Side-chain changes in a minibinder against a nematode tetratricopeptide repeat protein

A helical surface that mixes exposed hydrophobic side chains with charges of both signs poses a chemical problem: a binder must cover the former without leaving the latter buried and unpaired. The surface studied here belonged to the tetratricopeptide repeat protein 21A/21B C-terminal ARM domain-containing protein from Strongyloidea, and the binder was a 73-residue helical miniprotein. All structures and binding outcomes were computed, and none was measured.

Target sequence: MGVKDLTIFQSSIKAFEFLGYLREREQKFNDAAANYDDAWKLSRMRNPSIGYKLAYNLLKCKRLFDCIEVCHHVLKLYPTYPKIKKEIMDKARLSIRS

Starting binder sequence: MNLSREQLERLVRALLDALGRKAADNPYFMGVYNRLAAAFERYKASMSIEDKRELQEIINGLIRDYEAFKAAQ

In silico complex, binder last:
Amino acid sequence: MGVKDLTIFQSSIKAFEFLGYLREREQKFNDAAANYDDAWKLSRMRNPSIGYKLAYNLLKCKRLFDCIEVCHHVLKLYPTYPKIKKEIMDKARLSIRS
Amino acid sequence: MNLSREQLERLVRALLDALGRKAADNPYFMGVYNRLAAAFERYKASMSIEDKRELQEIINGLIRDYEAFKAAQ
Repeated sequence: MGVKDLTIFQSSIKAFEFLGYLREREQKFNDAAANYDDAWKLSRMRNPSIGYKLAYNLLKCKRLFDCIEVCHHVLKLYPTYPKIKKEIMDKARLSIRS
Repeated sequence: MNLSREQLERLVRALLDALGRKAADNPYFMGVYNRLAAAFERYKASMSIEDKRELQEIINGLIRDYEAFKAAQ
């Protein structure tokens, strides 16, 4: 028995996440970020897992200020969210200074 | 919670693009692509609640199948 009745809103968030995942696997990081951004905004920027995935792809395509902004938003709501500061935000900050 | 018309259209266009890239080598993706494309044309023509629901049902089915596939990996 699979998931029977996702609301269209929840399915839409998952669909954009799915699209982001596909582009990420293709190493098309800017396209992946665009899809994760749609999922992020539909989730009202309150889903830290989506925020992490968005920030990761923004880092990979060198959209560093956007990356840091997403990281800040996640950490504002979830100050202890694993890895986002060390693995993403600090790397983006170093990339700006280099 | 309801998507705006613009959000739904953007989602459907993105899905058609992704499915179309994979359809030549995968009969499942070909089937979903064809159903979604036809439903989208009907929705654009009618803007009816019934055609909107058909789009939603196709998307829900795709996501359900994808999550089942991922769980089997």

Each round applied one or two changes to the template, meaning the best binder so far, and was judged against it.

Round 1. Arg10His and Leu11Ile altered the binder's first helix, where Arg10 formed a salt bridge with target Asp38 and Leu11 packed against target Ser12, Ala15 and Phe16. Predicted binding after these changes was greatly reduced, and the template was kept. The variant could not be placed reliably. Histidine, short and mostly uncharged, may have failed to hold the aspartate, although isoleucine's branching near the backbone could also have interfered.

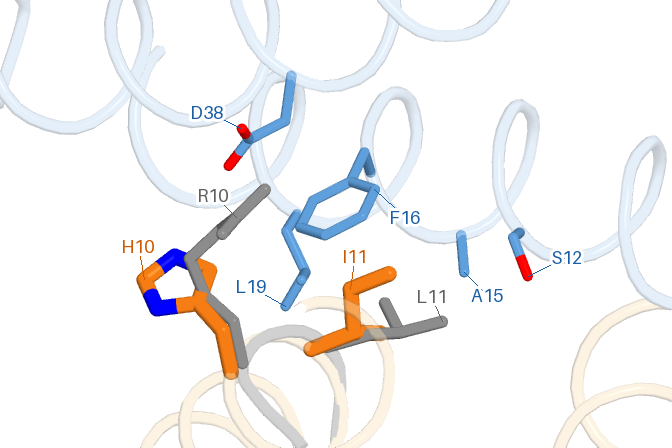
Arg10His and Leu11Ile, laid onto the earlier pose near target Ser12, Ala15, Phe16 and Asp38, with old side chains gray, new ones orange and target residues blue. Throughout, dashed lines are the polar contacts of just the one model drawn; the discussion ignores those that don't recur across predictions.

Round 2. Met1Pro changed the N-terminal residue, which rested on target Phe9, and Asn60Asp changed a third-helix residue hydrogen-bonded to target Ser11. Our model estimated that the pair boosted binding, and both entered the template. Pro1 contacted target Leu6 and Phe9, while Asp60 kept the hydrogen bond and packed against the serine. Binder Glu57 gained a salt bridge to target Lys4, and binder Lys22 lost one to target Glu26. Closer terminal packing or a stronger hydrogen-bond acceptor could each explain the gain.

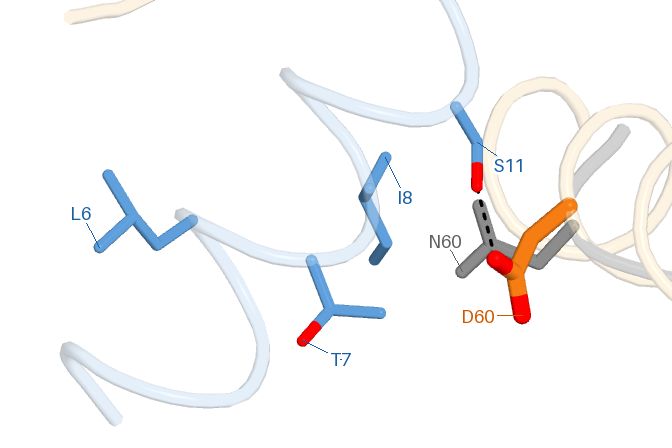
Asn60Asp with target Leu6, Thr7, Ile8 and Ser11.

Round 3. Asn2Ser shortened a residue of the N-terminal loop that only grazed target Phe9. Applied to this binder, it was predicted to be beneficial, and it was carried forward. Ser2 remained just as peripheral, while distant binder Glu67 gained packing against target Lys14. The local contacts did not explain the improvement.

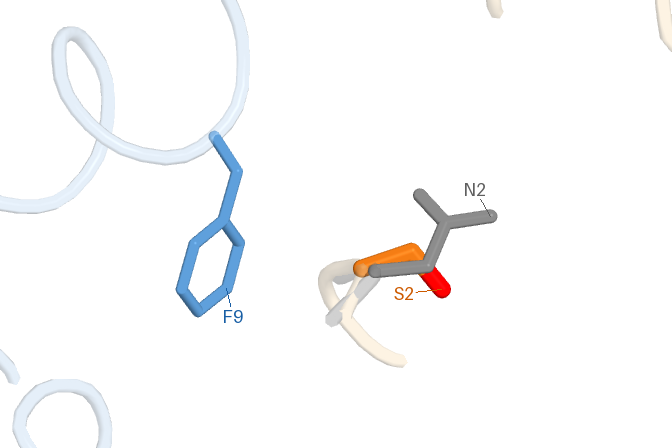
Asn2Ser beside target Phe9.

Round 4. Arg53Phe and Glu67Lys changed charged residues of the third helix. Arg53 paired with target Asp5 and lay against target Ile8; Glu67 paired with target Lys14. Computed binding fell sharply, and neither change was retained. Phe53 scarcely reached Ile8, and Lys67 found no stable partner. Both salt bridges had gone, and placing a positive charge near the target lysine probably added to the cost.

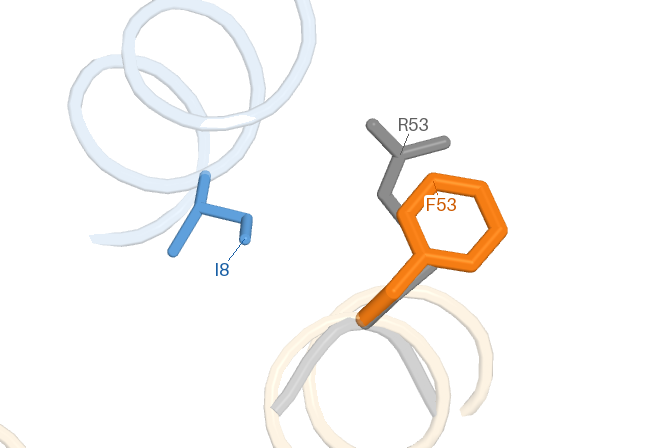
Arg53Phe near target Ile8, with the old binder laid onto the new pose.

Round 5. Leu15Ala trimmed a first-helix side chain that contacted target Leu19, and Arg53Pro replaced the partner of target Asp5. Our model estimated that these changes severely diminished binding, so the template stood. No dependable arrangement emerged. Alanine offers little hydrophobic surface, while proline removes the charge and disrupts helical hydrogen bonding; either might have been responsible.

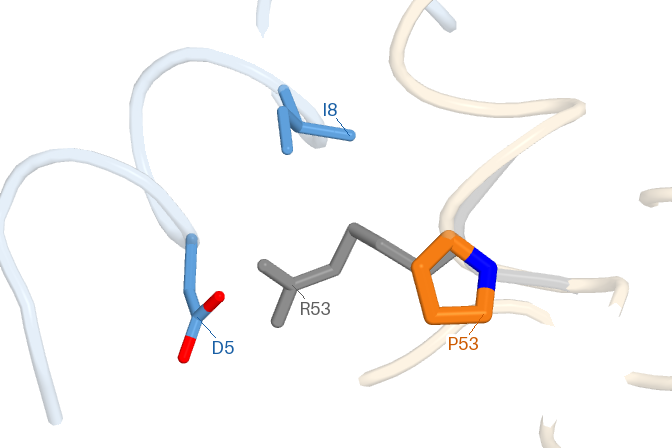
Arg53Pro, laid onto the earlier pose beside target Asp5 and Ile8.

Round 6. Pro1Trp enlarged the residue on target Phe9. Arg21Met neutralized a first-helix residue that bridged to target Glu26 but also lay near the like charge of target Arg23. The pair was predicted to be highly detrimental and was discarded. With the complex too uncertain to interpret, crowding by tryptophan and loss of the salt bridge both remained possible causes.

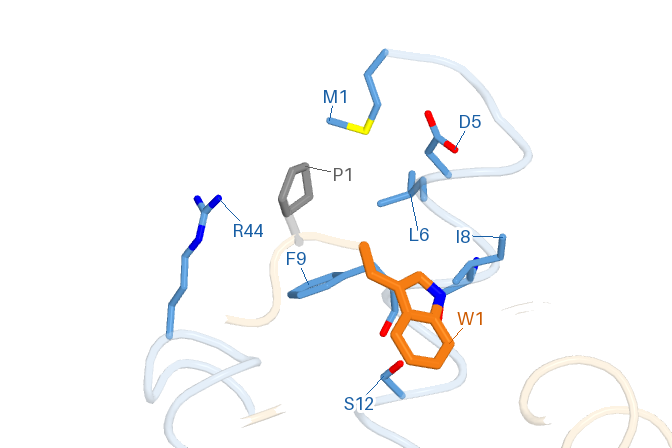
Pro1Trp, laid onto the earlier pose among target residues including Leu6, Phe9 and Arg44.

Round 7. Pro1Leu again changed the neighbor of target Phe9, while Ile59Phe enlarged a third-helix residue in marginal contact with target Ser11 and Ala15. Predicted binding afterwards was much weaker, and the template was unchanged. Leu1 touched target Phe9 and Arg44, and Phe59 met target Ile8. However, binder Asp60 lost its packing on Ile8, and binder Arg53 its bridge to target Asp5. The ring may have displaced this end of the helix, although its effect was not isolated.

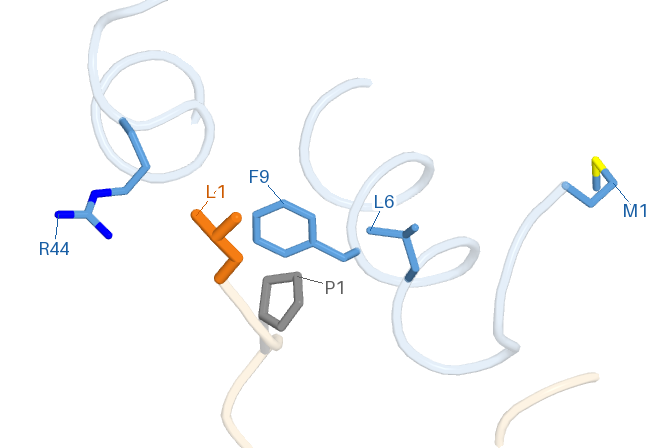
Pro1Leu with target Met1, Leu6, Phe9 and Arg44.

Round 8. Asp60Leu replaced a binder residue that, in the current template, hydrogen-bonded to target Ser11, paired with target Lys4 and packed against target Ile8. Our model estimated that this single change greatly diminished binding, and Asp60 stayed. The variant had no well-defined position on the target. Leucine resembles aspartate in shape but, unlike either aspartate or the original asparagine, cannot hydrogen-bond through its side chain, suggesting that this position needed polarity.

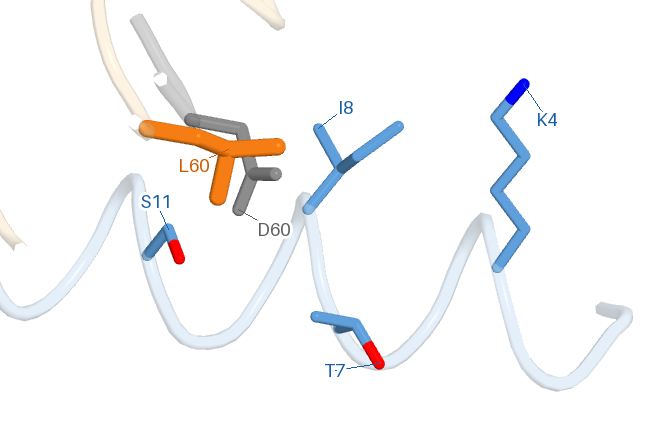
Asp60Leu with target Lys4, Thr7, Ile8 and Ser11.

Round 9. Ser2Arg and Gln7Asn altered binder residues at the interface's edge, the former brushing target Phe9 and the latter target Phe16 and Leu42. Together they were predicted to be detrimental and were not adopted. Both new residues remained marginal, while binder Asp60 lost packing on target Ile8 and binder Ile63 on target Ser11. The contacts at the changed positions offered no clear explanation.

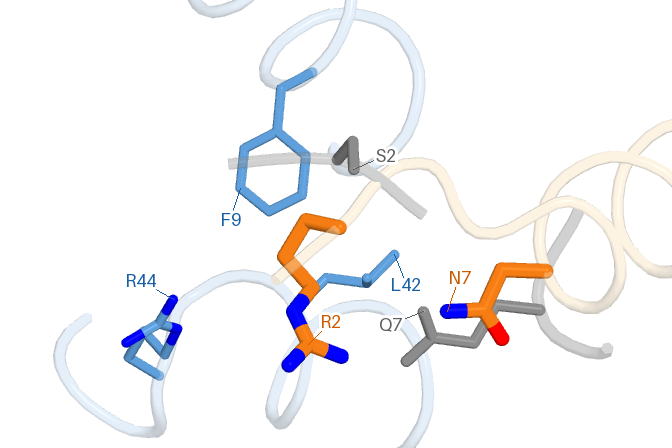
Ser2Arg and Gln7Asn near target Phe9, Leu42 and Arg44.

Round 10. Leu15Trp enlarged the binder's contact with target Leu19, and Ile63Ser shrank a third-helix residue covering target Ser11, Lys14 and Ala15. Modelled binding was greatly reduced, leaving the template in place. Trp15 spread across target Ala15, Phe18 and Leu19, whereas Ser63 reached only Ser11. Binder contacts with target Asp5, Ile8 and Phe9 were also lost. Exchanging bulk between the helices may have tilted the binder away from that end of the site.

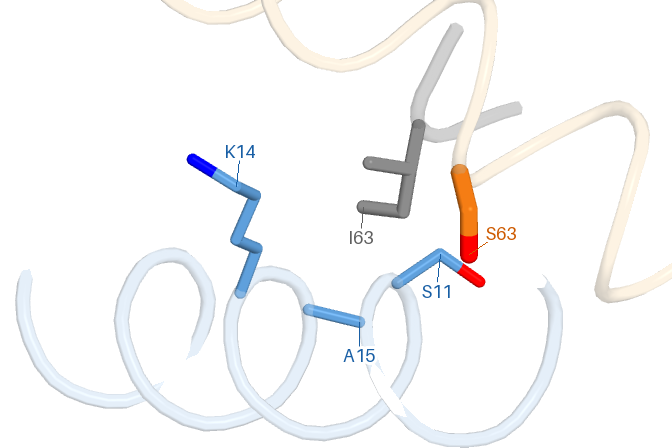
Ile63Ser with target Ser11, Lys14 and Ala15.

Round 11. Leu15Lys and Glu67Arg placed positive charges at the binder positions facing target Leu19 and Lys14, respectively. Our model estimated a large loss of binding, and both were dropped. No credible complex was obtained. A charge against a hydrophobic patch and repulsion in place of a salt bridge were both plausible liabilities.

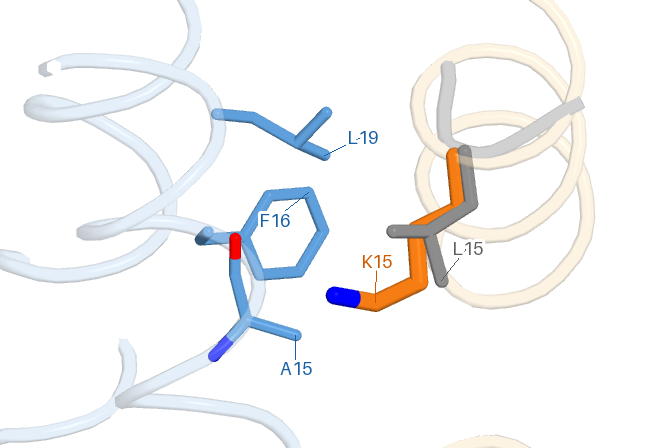
Leu15Lys, laid onto the earlier pose near target Ala15, Phe16 and Leu19.

Round 12. Glu57Gln neutralized the third-helix partner of target Lys4, while Ile63Leu reshaped the side chain over target Ser11, Lys14 and Ala15. Though conservative, the pair was predicted to be strongly detrimental, and the template was retained. Leu63 kept the same neighbors, but Gln57 disengaged, and binder Arg53 and Asp60 lost contact with target Asp5 and Ile8, respectively. Weaker electrostatic anchoring was one possible cause, though leucine's different shape could not be excluded.

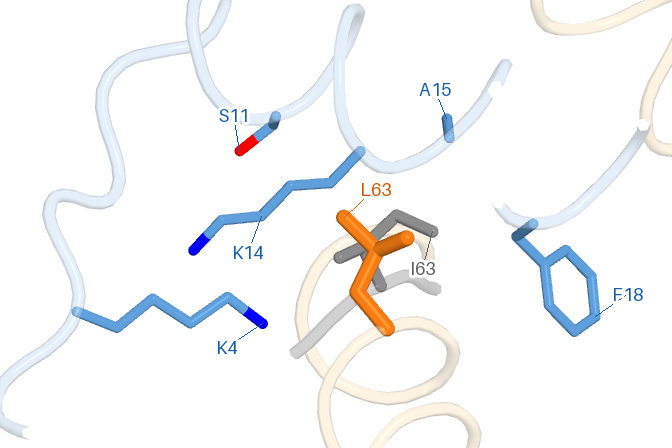
Ile63Leu with target Lys4, Ser11, Lys14, Ala15 and Phe18.

Round 13. Leu62Phe changed a third-helix residue with no lasting target contact, and Ile63Met changed its neighbor over target Ser11, Lys14 and Ala15. Predicted binding improved, and both changes joined the template. Phe62 and Met63 each reached target Phe18, as did binder Leu15, and Met63 still covered Lys14 and Ala15. Fuller enclosure of the aromatic ring probably helped, although the separate contributions were unresolved.

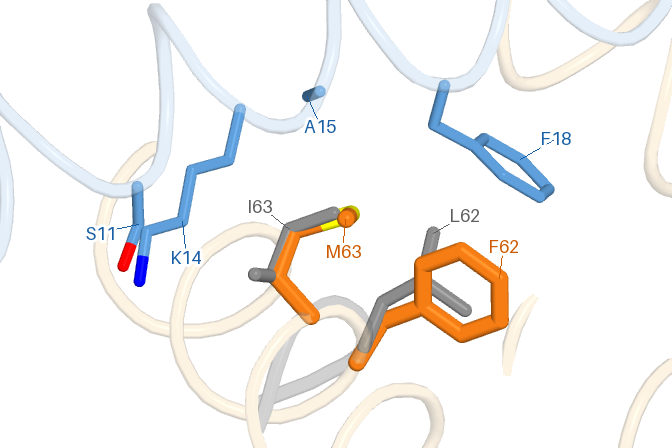
Leu62Phe and Ile63Met with target Ser11, Lys14, Ala15 and Phe18.

Round 14. Ala14Arg lengthened a first-helix residue touching target Leu19, and Gln56Leu made the third-helix contact with target Ile8 hydrophobic. Our model estimated that they boosted binding, and both were carried forward. Arg14 still lay against Leu19, but also hydrogen-bonded to target Asn35 and formed a salt bridge with target Asp38. Leu56 remained on Ile8. Each seemed well matched: arginine offered a nonpolar stem with a charged tip, and leucine a nonpolar partner for isoleucine.

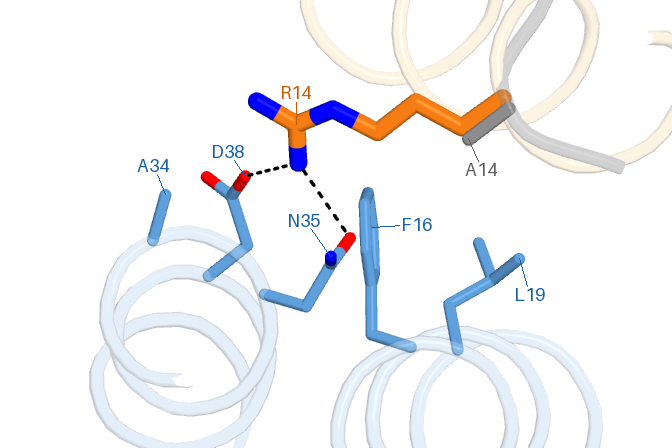
Ala14Arg with target Phe16, Leu19, Asn35 and Asp38.

Round 15. Met63Gln introduced an amide where the binder's methionine contacted target Ser11, Lys14, Ala15 and Phe18. The change was predicted to be essentially neutral, and Met63 was kept. Gln63 retained its other neighbors but lost Phe18. That particular contact therefore appeared dispensable, perhaps because binder Phe62 and Leu15 already covered the ring.

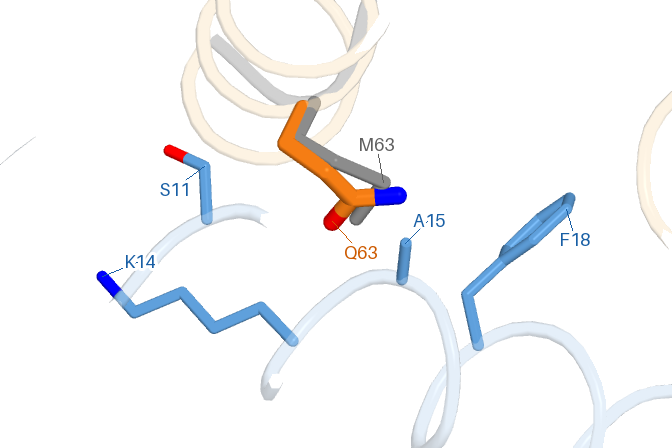
Met63Gln with target Ser11, Lys14, Ala15 and Phe18.

Round 16. Asp17Pro in the first helix and Tyr33His in the second replaced binder residues that made no persistent target contact. Computed binding was about the same, and the template remained. Neither new residue engaged the target, which probably explained the tolerance. Binder Arg21 lost its bridge to target Glu26 without evident cost.

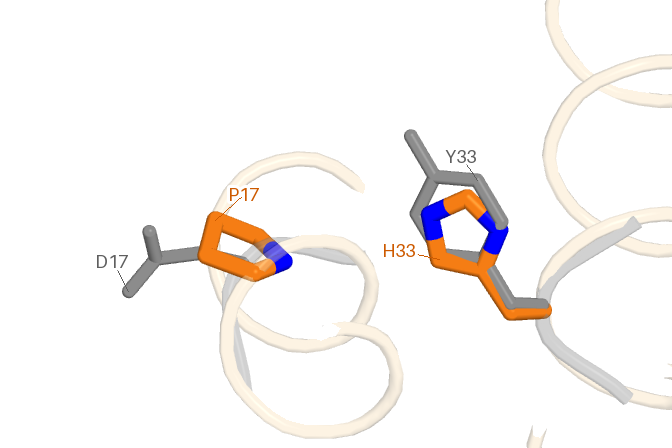
Asp17Pro and Tyr33His, with no target residue close enough to be drawn.

Round 17. Leu11Gln changed the binder residue against target Ser12, Ala15 and Phe16, while Glu67Gln removed the charge paired with target Lys14. Our model estimated little change in binding, and neither was adopted. Gln11 preserved the packing and hydrogen-bonded to the side chain and backbone of Ser12; Gln67 lost its partner. The new bonds may have offset the missing salt bridge, or both effects may have been small.

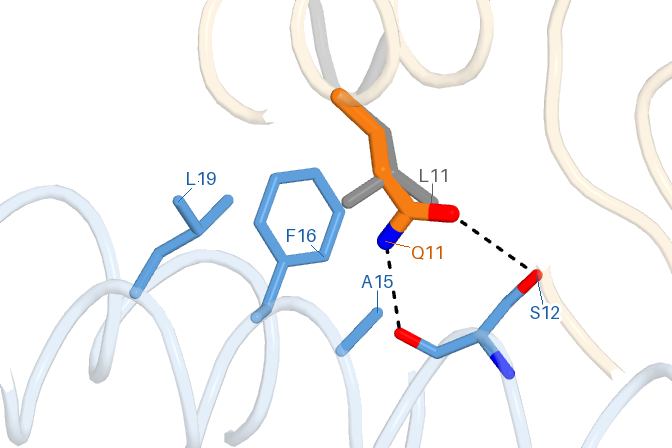
Leu11Gln with target Ser12, Ala15, Phe16 and Leu19.

Round 18. Pro1Arg replaced the terminal residue on target Phe9, and Lys22Phe replaced a first-helix residue packed against target Leu22. These were predicted to be roughly neutral, so the template stood. Arg1 retained Phe9 despite approaching the like charge of target Arg44, while Phe22 only skimmed Leu22. The tolerance suggested that position 1 did not strictly require proline, though opposing effects might have cancelled.

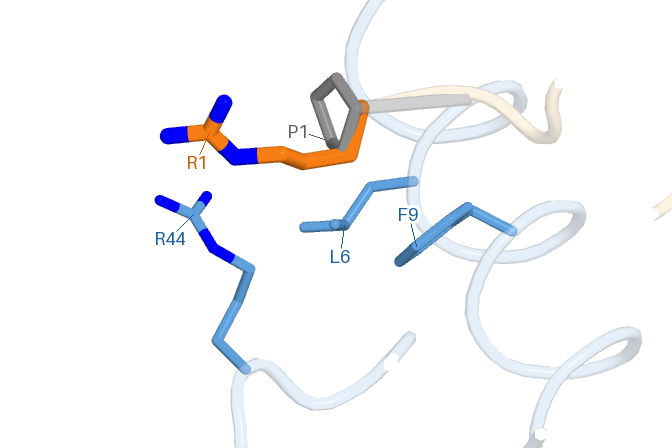
Pro1Arg with target Leu6, Phe9 and Arg44.

Round 19. Ala18Ser added a hydroxyl to a first-helix residue loosely adjoining target Leu19 and Leu22, and Leu56Val shortened the side chain on target Ile8. Predicted binding was reduced, and both were rejected. Ser18 stayed peripheral and Val56 still touched Ile8, but binder Leu3, Asp60 and Met63 lost packing on target Phe9, Ile8 and Ser11, respectively. Valine's shorter reach, or polarity beside the leucines, may have loosened the fit.

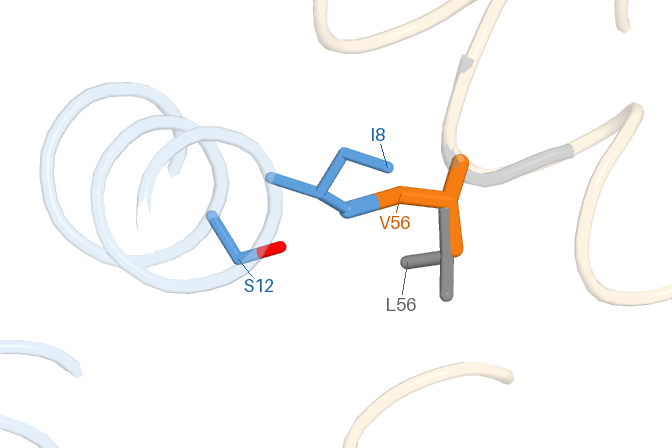
Leu56Val with target Ile8 and Ser12.

The best design was the template established in round 14, carrying Met1Pro, Asn2Ser, Ala14Arg, Gln56Leu, Asn60Asp, Leu62Phe and Ile63Met. Its predicted binding was far better than that of the starting binder, and its interface was modelled with confidence.

Final binder sequence: PSLSREQLERLVRRLLDALGRKAADNPYFMGVYNRLAAAFERYKASMSIEDKRELLEIIDGFMRDYEAFKAAQ

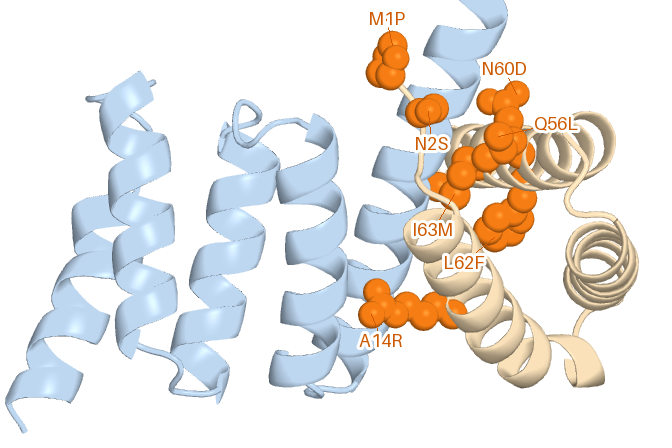
The final complex, with the target pale blue, the binder pale orange and side chains that differ from the start shown as orange spheres.

The predictions favored a binder that covered the target's hydrophobic residues with well-sized side chains: Pro1 and Leu3 on target Phe9, Leu56 on target Ile8, Leu15 on target Leu19, and Phe62, Tyr66 and Leu15 around target Phe18. Binder positions 11 and 63 accepted glutamine in place of leucine and methionine, provided, it seemed, that packing was largely preserved. Around this core, the predictions favored complementary polar groups: binder Asp60 at target Ser11, Arg10 and Arg14 at target Asp38, and Arg53 at target Asp5, with an acidic or neutral residue at position 67 facing target Lys14.

The clearest thing to avoid was a nonpolar replacement at binder position 60, as leucine alone caused a large predicted loss. The predictions also disfavored small, charged or very bulky replacements for Leu15, an aromatic ring at 59, a positive charge at 67, and removal of the charges at 10, 53 or 57, although each of these warnings came from paired changes and was less certain.